Editing a nanobody against a CATRA-associated protein

The target is a CATRA-Associated Small Protein domain-containing protein from Streptomycetaceae.

Target sequence: MRRRAVNRLRALDDWLLSAEGWARVEEVLGELNEAVAAGSNDAIDKSLAGLQAMESANRARTLPGARKTPIPADRREQRNVLVGRLTLDLNGPDGPRDQRGTHPATD

Starting nanobody, numbered sequentially rather than by an antibody scheme: EVQLVESGGGLVQPGGSLTLSCAASGFTISGFYMAWYRQAPGKKRELVAYITSSGNPTYMKSVKGRFTISRDNAKNSVYLQMNSLRAEDTAVYYCAALNIPTLESYWGQGTLVTVSS

Every structure and binding outcome here is computed, and none is measured.

1. Problem: The first candidate changes Tyr50 to Arg, Thr52 to Asn and Ser105 to Gly. The binder's Tyr50 rests on target Val81, while Thr52 and Ser105 only graze the target. Is the predicted binding stronger, weaker or unchanged? Solution: Weaker. No reliable binding pose emerges, and the three edits cannot be judged separately. The starting design remains the parent, meaning the best design so far, from which the next candidate is made.

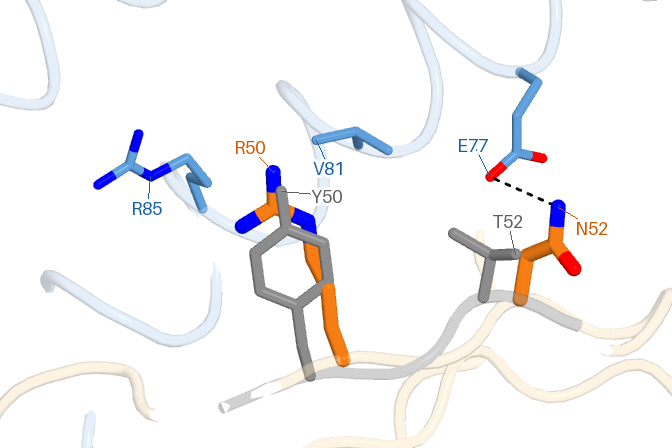
Tyr50 to Arg and Thr52 to Asn near target Glu77, Val81 and Arg85, with old side chains gray, new ones orange and target residues blue. Here and below, any dashes link polar atoms that lie close in one sampled model; the text follows the consensus of the predictions, so the two can differ.

2. Problem: Thr102, in the binder's CDR3 loop, brushes target Arg10. Could Thr102 to Asn boost binding? Solution: No, predicted binding stays level, and the parent stands. Asn meets Arg10 just as lightly, so neither polar side chain seems to contribute much.

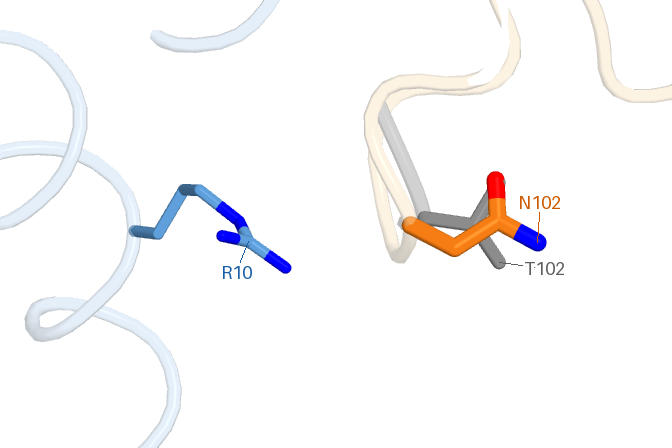
Thr102 to Asn beside target Arg10.

3. Problem: Asn56, in CDR2, hydrogen-bonds to target Glu77. Does Asn56 to Ser make a tighter or a looser binder? Solution: Neither; modelled affinity is about the parent's. The shorter Ser hardly reaches Glu77, which suggests this hydrogen bond is dispensable. Asn56 stays.

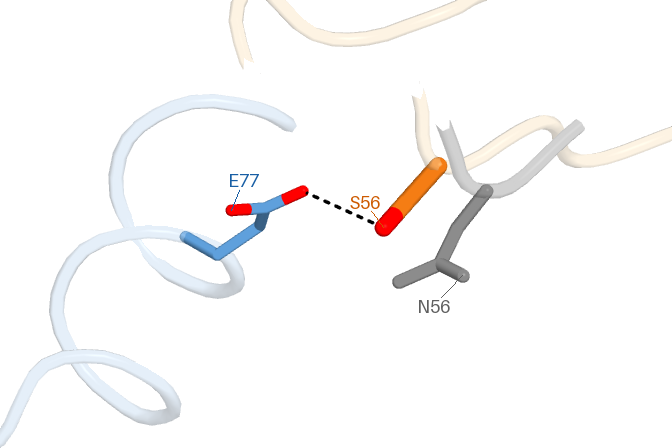
Asn56 to Ser beside target Glu77.

4. Problem: This candidate combines Ala35 to Arg, Ala96 to Val and Thr102 to Val. Ala96 sits against target Leu88, Ala35 skims the same residue, and Thr102 brushes target Arg10. How does it stack up against the parent? Solution: Far behind in predicted binding, with no dependable pose. Larger side chains may crowd Leu88 where the two alanines leave room, though neither edit is tested alone.

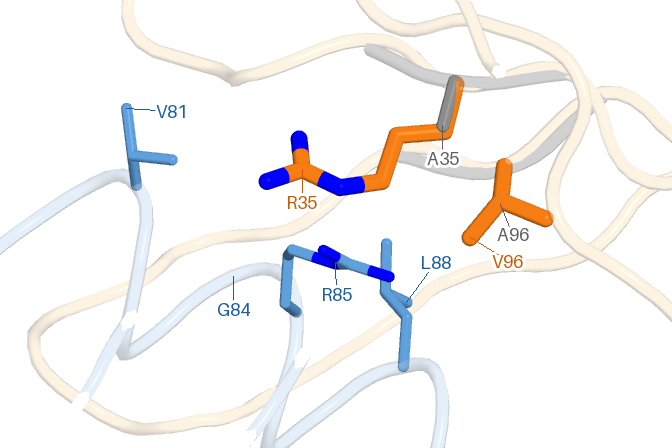
Ala35 to Arg and Ala96 to Val, laid onto the parent's pose near target Gly84, Arg85 and Leu88.

5. Problem: The binder's Pro101 hydrogen-bonds through its backbone to target Arg10. With Pro101 to Lys, is binding tightened or loosened? Solution: Seemingly neither, as modelled. Lys keeps the bond, which needs no particular side chain, and the parent keeps its proline.

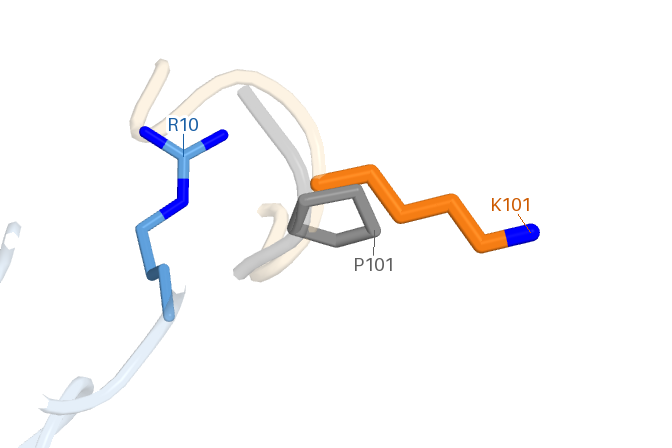
Pro101 to Lys beside target Arg10.

6. Problem: The edits are Tyr50 to Gly, Leu98 to Phe and Ser105 to Asp. Tyr50 contacts target Val81, Leu98 lies against target Gly84 and Thr87, and Ser105 grazes target Leu88, Asn91 and Gln99. Will the binder engage more strongly? Solution: No, it is predicted to engage far less strongly and finds no convincing pose. Losing one ring and forcing another against the target helix could both hurt, but their effects are entangled with the added charge.

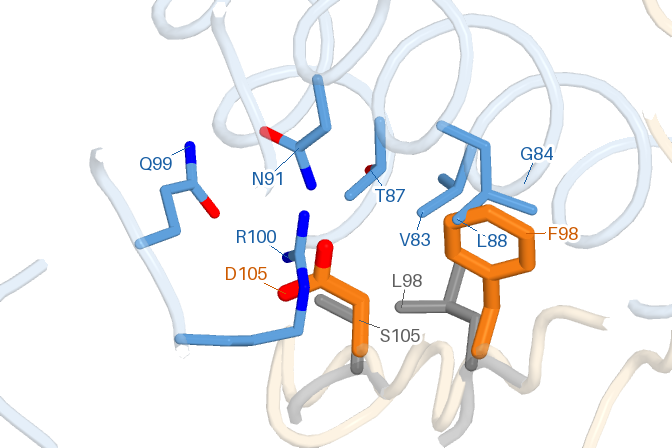
Leu98 to Phe and Ser105 to Asp, laid onto the parent's pose near target Gly84, Thr87, Leu88 and Asn91.

7. Problem: Pro101 to Trp puts a large ring on the residue whose backbone bonds to target Arg10. Which bin does it belong in: stronger, weaker or no change? Solution: No change is predicted, so the parent stays. Trp leans on Arg10 and the pose shifts. The binder's Tyr33 gains contacts with target Asn80, and its Ala35 with target Leu88. Meanwhile, its Tyr37 and Ala96 stop packing against Leu88, and its Tyr50 against target Val81. Gains and losses appear to cancel.

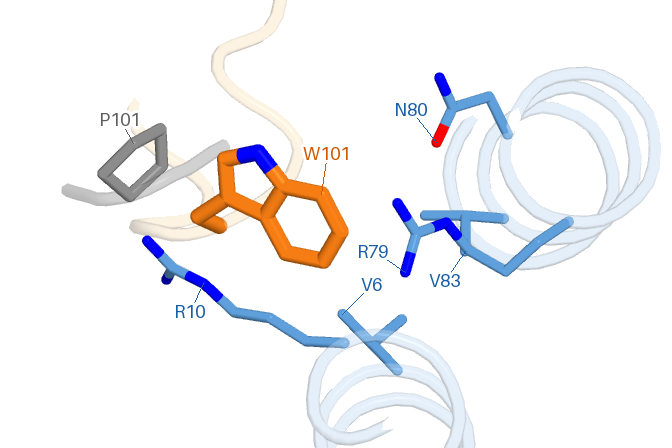
Pro101 to Trp near target Val6, Arg10 and Asn80, with the parent laid onto the new pose.

8. Problem: Pro101 to Asp places a negative charge by that same backbone bond to target Arg10. Could it boost binding? Solution: No, computed binding stays level, and the edit is dropped. Asp only brushes Arg10 and forms no salt bridge, while the binder's Met60 gains contact with target Arg85. Simply bringing opposite charges near each other seems insufficient.

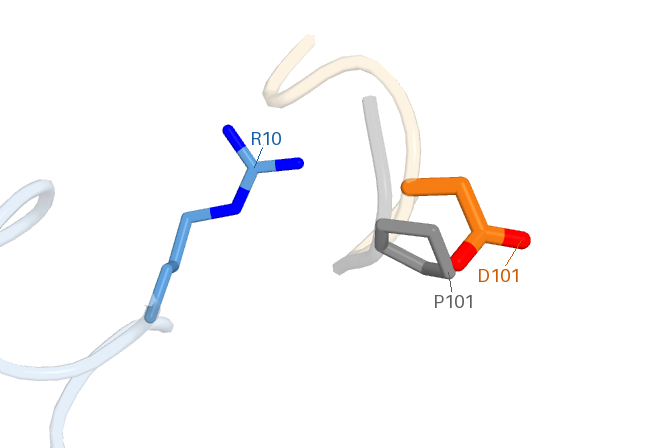
Pro101 to Asp beside target Arg10.

9. Problem: Leu98, in CDR3, lies against target Gly84 and Thr87. Is the Leu98 to Val candidate tighter or looser than the parent? Solution: Much tighter, by prediction. Val keeps both contacts and adds target Leu88. Glycine has no side chain, so the helix surface is shallow here, and a compact hydrophobic residue probably fits it more closely. This candidate becomes the parent.

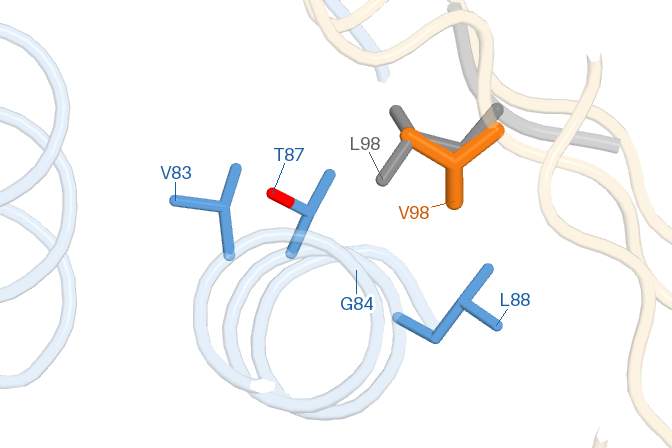
Leu98 to Val near target Val83, Gly84, Thr87 and Leu88.

10. Problem: Tyr33, in CDR1, covers target Gly84 and Leu88 in the starting design. How does Tyr33 to Asp compare with the parent? Solution: It is ahead in predicted binding. Asp only skims target Asn80, but the pose shifts. The binder's Tyr37 gains a hydrogen bond to the backbone of target Arg85, its Thr52 gains one to target Glu77, and its Tyr50 settles onto Gly84. The benefit probably comes from this reseating. Asp33 joins Val98 in the parent.

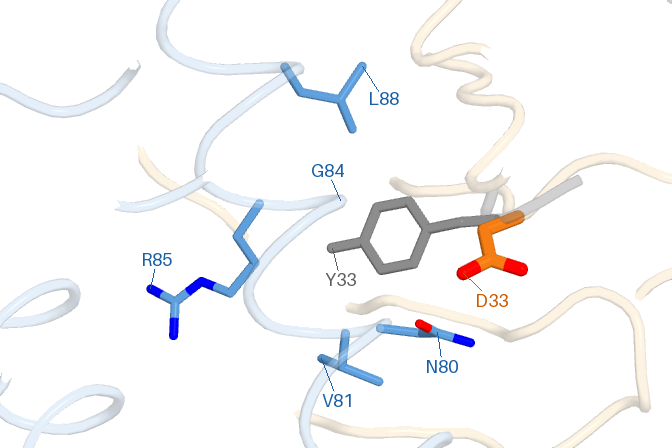
Tyr33 to Asp near target Asn80, Gly84 and Leu88.

11. Problem: This candidate carries Tyr50 to Asp, Ser54 to Lys and Leu103 to Trp. Tyr50 covers target Val81 and Gly84, Ser54 hydrogen-bonds to target Glu77, and Leu103 rests on target Val6 and Arg10. Is binding tightened or loosened? Solution: Greatly loosened in the prediction, with no trustworthy pose. A charge on a nonpolar patch or extra bulk by Arg10 could be responsible, but three contact sites change at once.

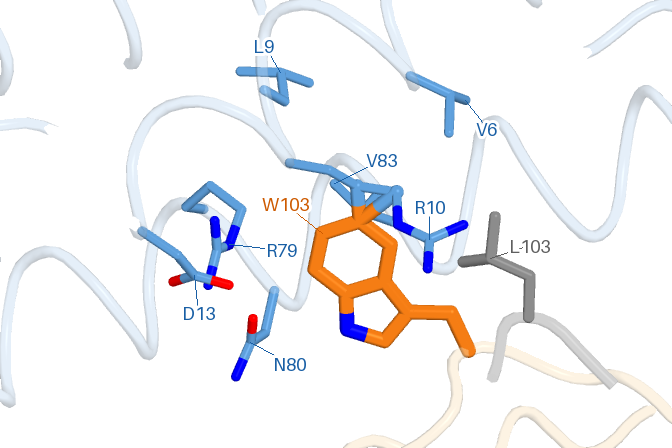
Leu103 to Trp near target Val6, Arg10 and Val83.

12. Problem: Leu103 to His, on its own, replaces the binder side chain lying on target Val6 and Arg10. Will it engage more strongly? Solution: No, less strongly, as computed. His touches and hydrogen-bonds to Arg10 but loses Val6. The backbone bond to Arg10 passes from the binder's Pro101 to its Ile100, and its Lys61 gains a salt bridge with target Glu34. These gains apparently fail to repay the lost hydrophobic contact.

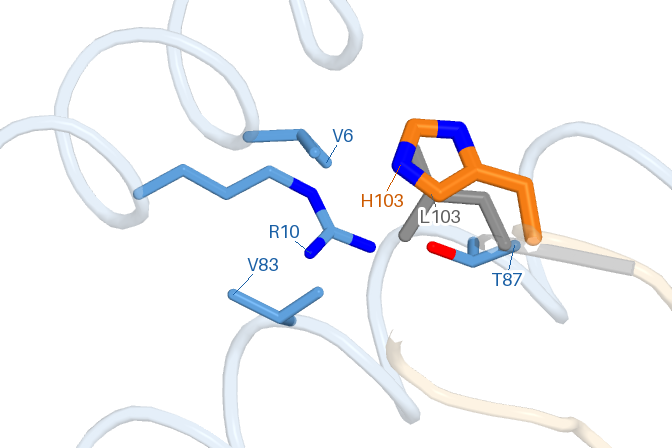
Leu103 to His near target Val6, Arg10 and Thr87.

13. Problem: In the current parent, Asn56 rests against target Glu77. Does Asn56 to Lys count as stronger, weaker or no change? Solution: No change in predicted binding, so Asn56 stays. Lys forms a salt bridge with Glu77, but the binder's Thr52 loses its hydrogen bond and packing there. One partner seems merely to replace another.

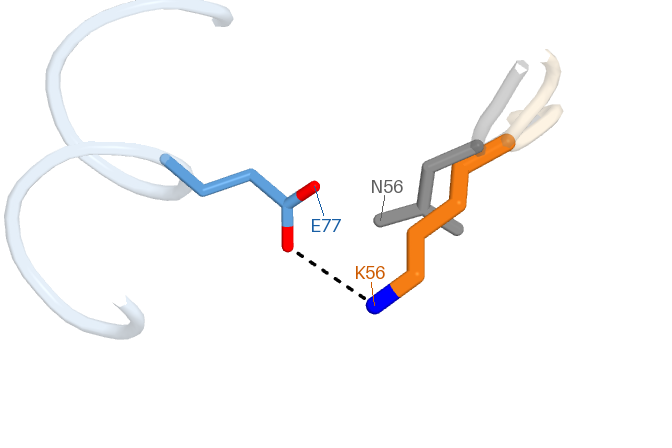
Asn56 to Lys beside target Glu77.

14. Problem: Tyr50, in CDR2, covers target Val81 and Gly84. Could Tyr50 to Met boost binding? Solution: No, it is expected to reduce binding. Met touches target Gly84 and Arg85 but gives up Val81. In this parent, the flexible chain may cover the patch less well than a flat ring.

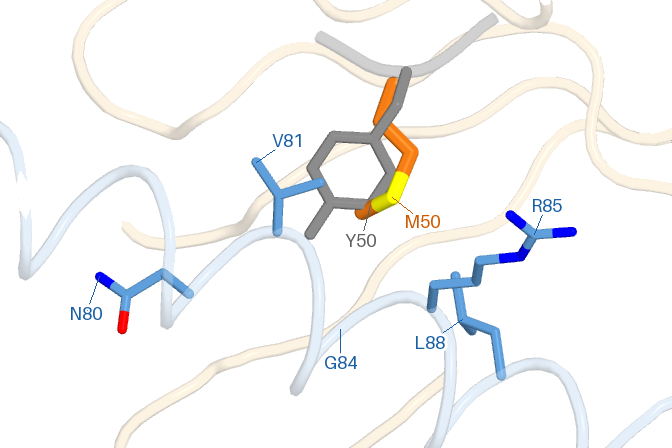
Tyr50 to Met near target Val81, Gly84 and Arg85.

15. Problem: The edits are Thr52 to His, Pro101 to Tyr and Ser105 to Leu. The old residues hydrogen-bond to target Glu77, Arg10 and Asn91 respectively, the proline through its backbone. Where does the candidate stand against the parent? Solution: Far behind, by prediction, and without a credible pose. Position 101 tolerates three other edits, so suspicion falls on replacing the small polar residues at 52 and 105, although neither edit is isolated.

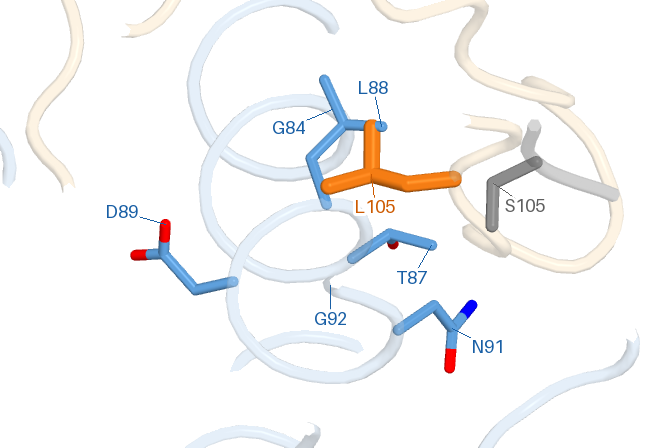
Ser105 to Leu, laid onto the parent's pose near target Thr87, Leu88 and Asn91.

16. Problem: Thr58, in CDR2, has no lasting contact with the target. Does Thr58 to Ile tighten or loosen binding? Solution: Apparently neither, as computed. Ile reaches target Val81, but the pose shifts and the binder's Arg45 loses target Gly92. It looks like an even trade, and the parent is kept.

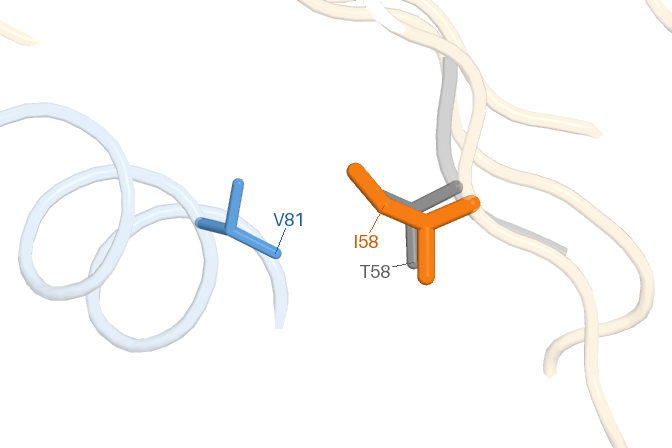
Thr58 to Ile beside target Val81.

17. Problem: This candidate combines Asp33 to Tyr, Tyr50 to Met and Leu103 to Glu. Asp33 skims target Asn80, Tyr50 covers target Val81 and Gly84, and Leu103 rests on target Val6 and Arg10. Will the binder engage more strongly? Solution: Yes, more strongly in the prediction, and all three edits enter the parent. Glu103 forms salt bridges with target Arg3 and Arg10 and touches target Thr87. Tyr33 now lies on Asn80 and Val81, and Met50 holds both Val81 and Gly84. The binder's Lys61 pairs with target Glu34, its Ile100 takes over the Arg10 bond from Pro101, and its Trp107 loses target Asn91. Charge pairing plausibly outweighs the loss of Val6, and Met50 may fit better with its new neighbours, but no single edit can claim the gain.

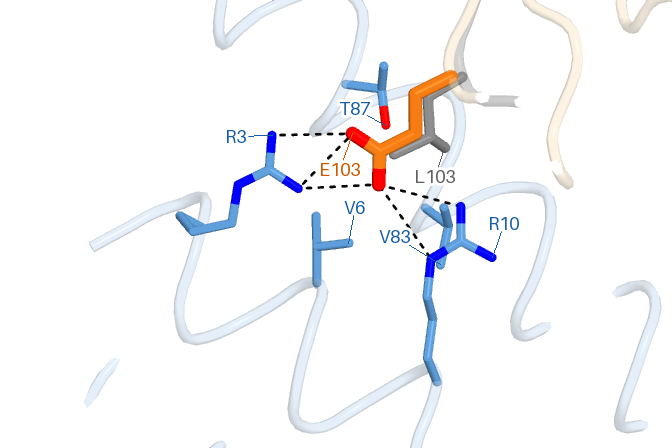
Leu103 to Glu near target Arg3, Val6, Arg10 and Thr87.

18. Problem: The binder's Tyr106 lies against the target's His103 and hydrogen-bonds to it. Is Tyr106 to Thr stronger, weaker or no different? Solution: No different in modelled binding, so the parent stands. Thr makes no stable target contact, while the binder's Arg45 picks up target Pro93. His103 sits in a loop and may be too mobile to offer much grip.

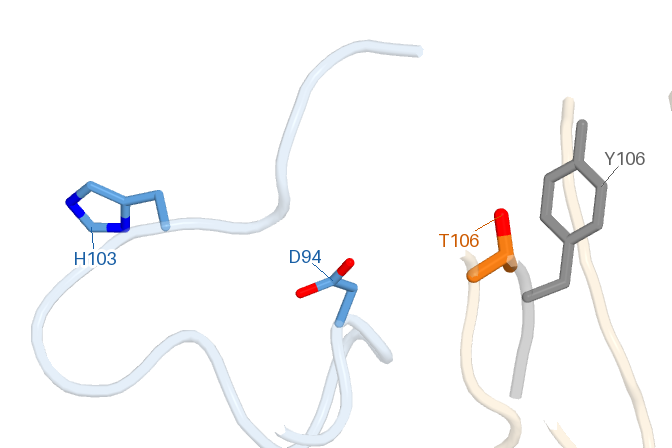
Tyr106 to Thr near target Asp94 and His103.

19. Problem: Tyr106 to His keeps a ring at the position that contacts the target's His103. Could it boost binding? Solution: No, predicted binding stays level, and Tyr106 remains. The contact with His103 lapses again. The binder's Arg45 and Tyr94 meet target Pro93, and its Trp107 bonds to the backbone of target Asn91, perhaps offsetting a small loss.

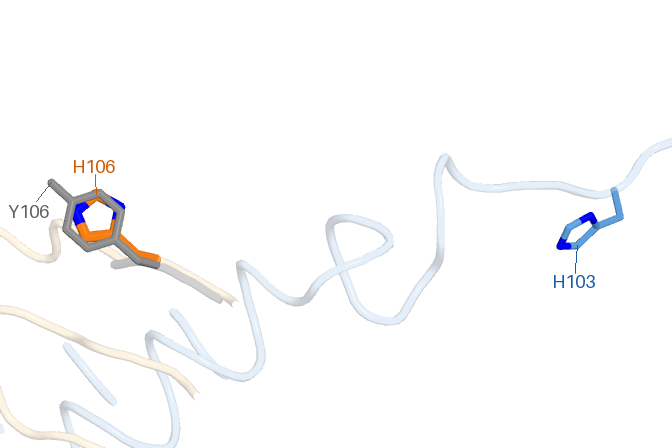
Tyr106 to His beside target His103.

The best design overall is candidate 17, which has a confidently modelled interface and is predicted to bind far better than the start. It carries Tyr50 to Met, Leu98 to Val and Leu103 to Glu, with position 33 back at Tyr.

Final sequence: EVQLVESGGGLVQPGGSLTLSCAASGFTISGFYMAWYRQAPGKKRELVAMITSSGNPTYMKSVKGRFTISRDNAKNSVYLQMNSLRAEDTAVYYCAAVNIPTEESYWGQGTLVTVSS

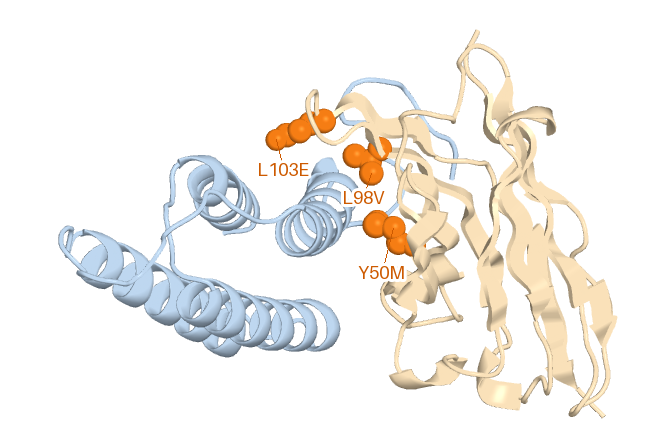
The final complex, with the target pale blue, the binder pale orange and side chains that differ from the start as orange spheres.

What does this target want from a binder? The predictions favor a close hydrophobic fit along its helix from Glu77 to Asn91. The clearest preference is for compact Val at binder position 98, against target Gly84, Thr87 and Leu88. The binder's Tyr37, Ala96 and Trp107 also surround Leu88, and Tyr37 adds hydrogen bonds to target Arg85 and Asp89. Binder position 50 seems to need a sizeable hydrophobic side chain covering target Val81 and Gly84, and is best chosen together with position 33, since the contacts of both depend on context.

Around this core, the predictions favor polar partners. Small hydrogen-bonding residues at binder positions 52, 54 and 56 meet target Glu77. In the best combination, the binder's Glu103 pairs with target Arg3 and Arg10, and its Lys61 with target Glu34.

Single edits at binder positions 56, 58, 101, 102 and 106 leave predicted binding about level, even when they add a contact. The predictions disfavor His at binder position 103, and Met at 50 as a lone edit alongside Asp33. More tentatively, because the edits come in groups, they argue against Gly or a charge at 50 and against added bulk at 35, 52, 54, 96, 98 and 105.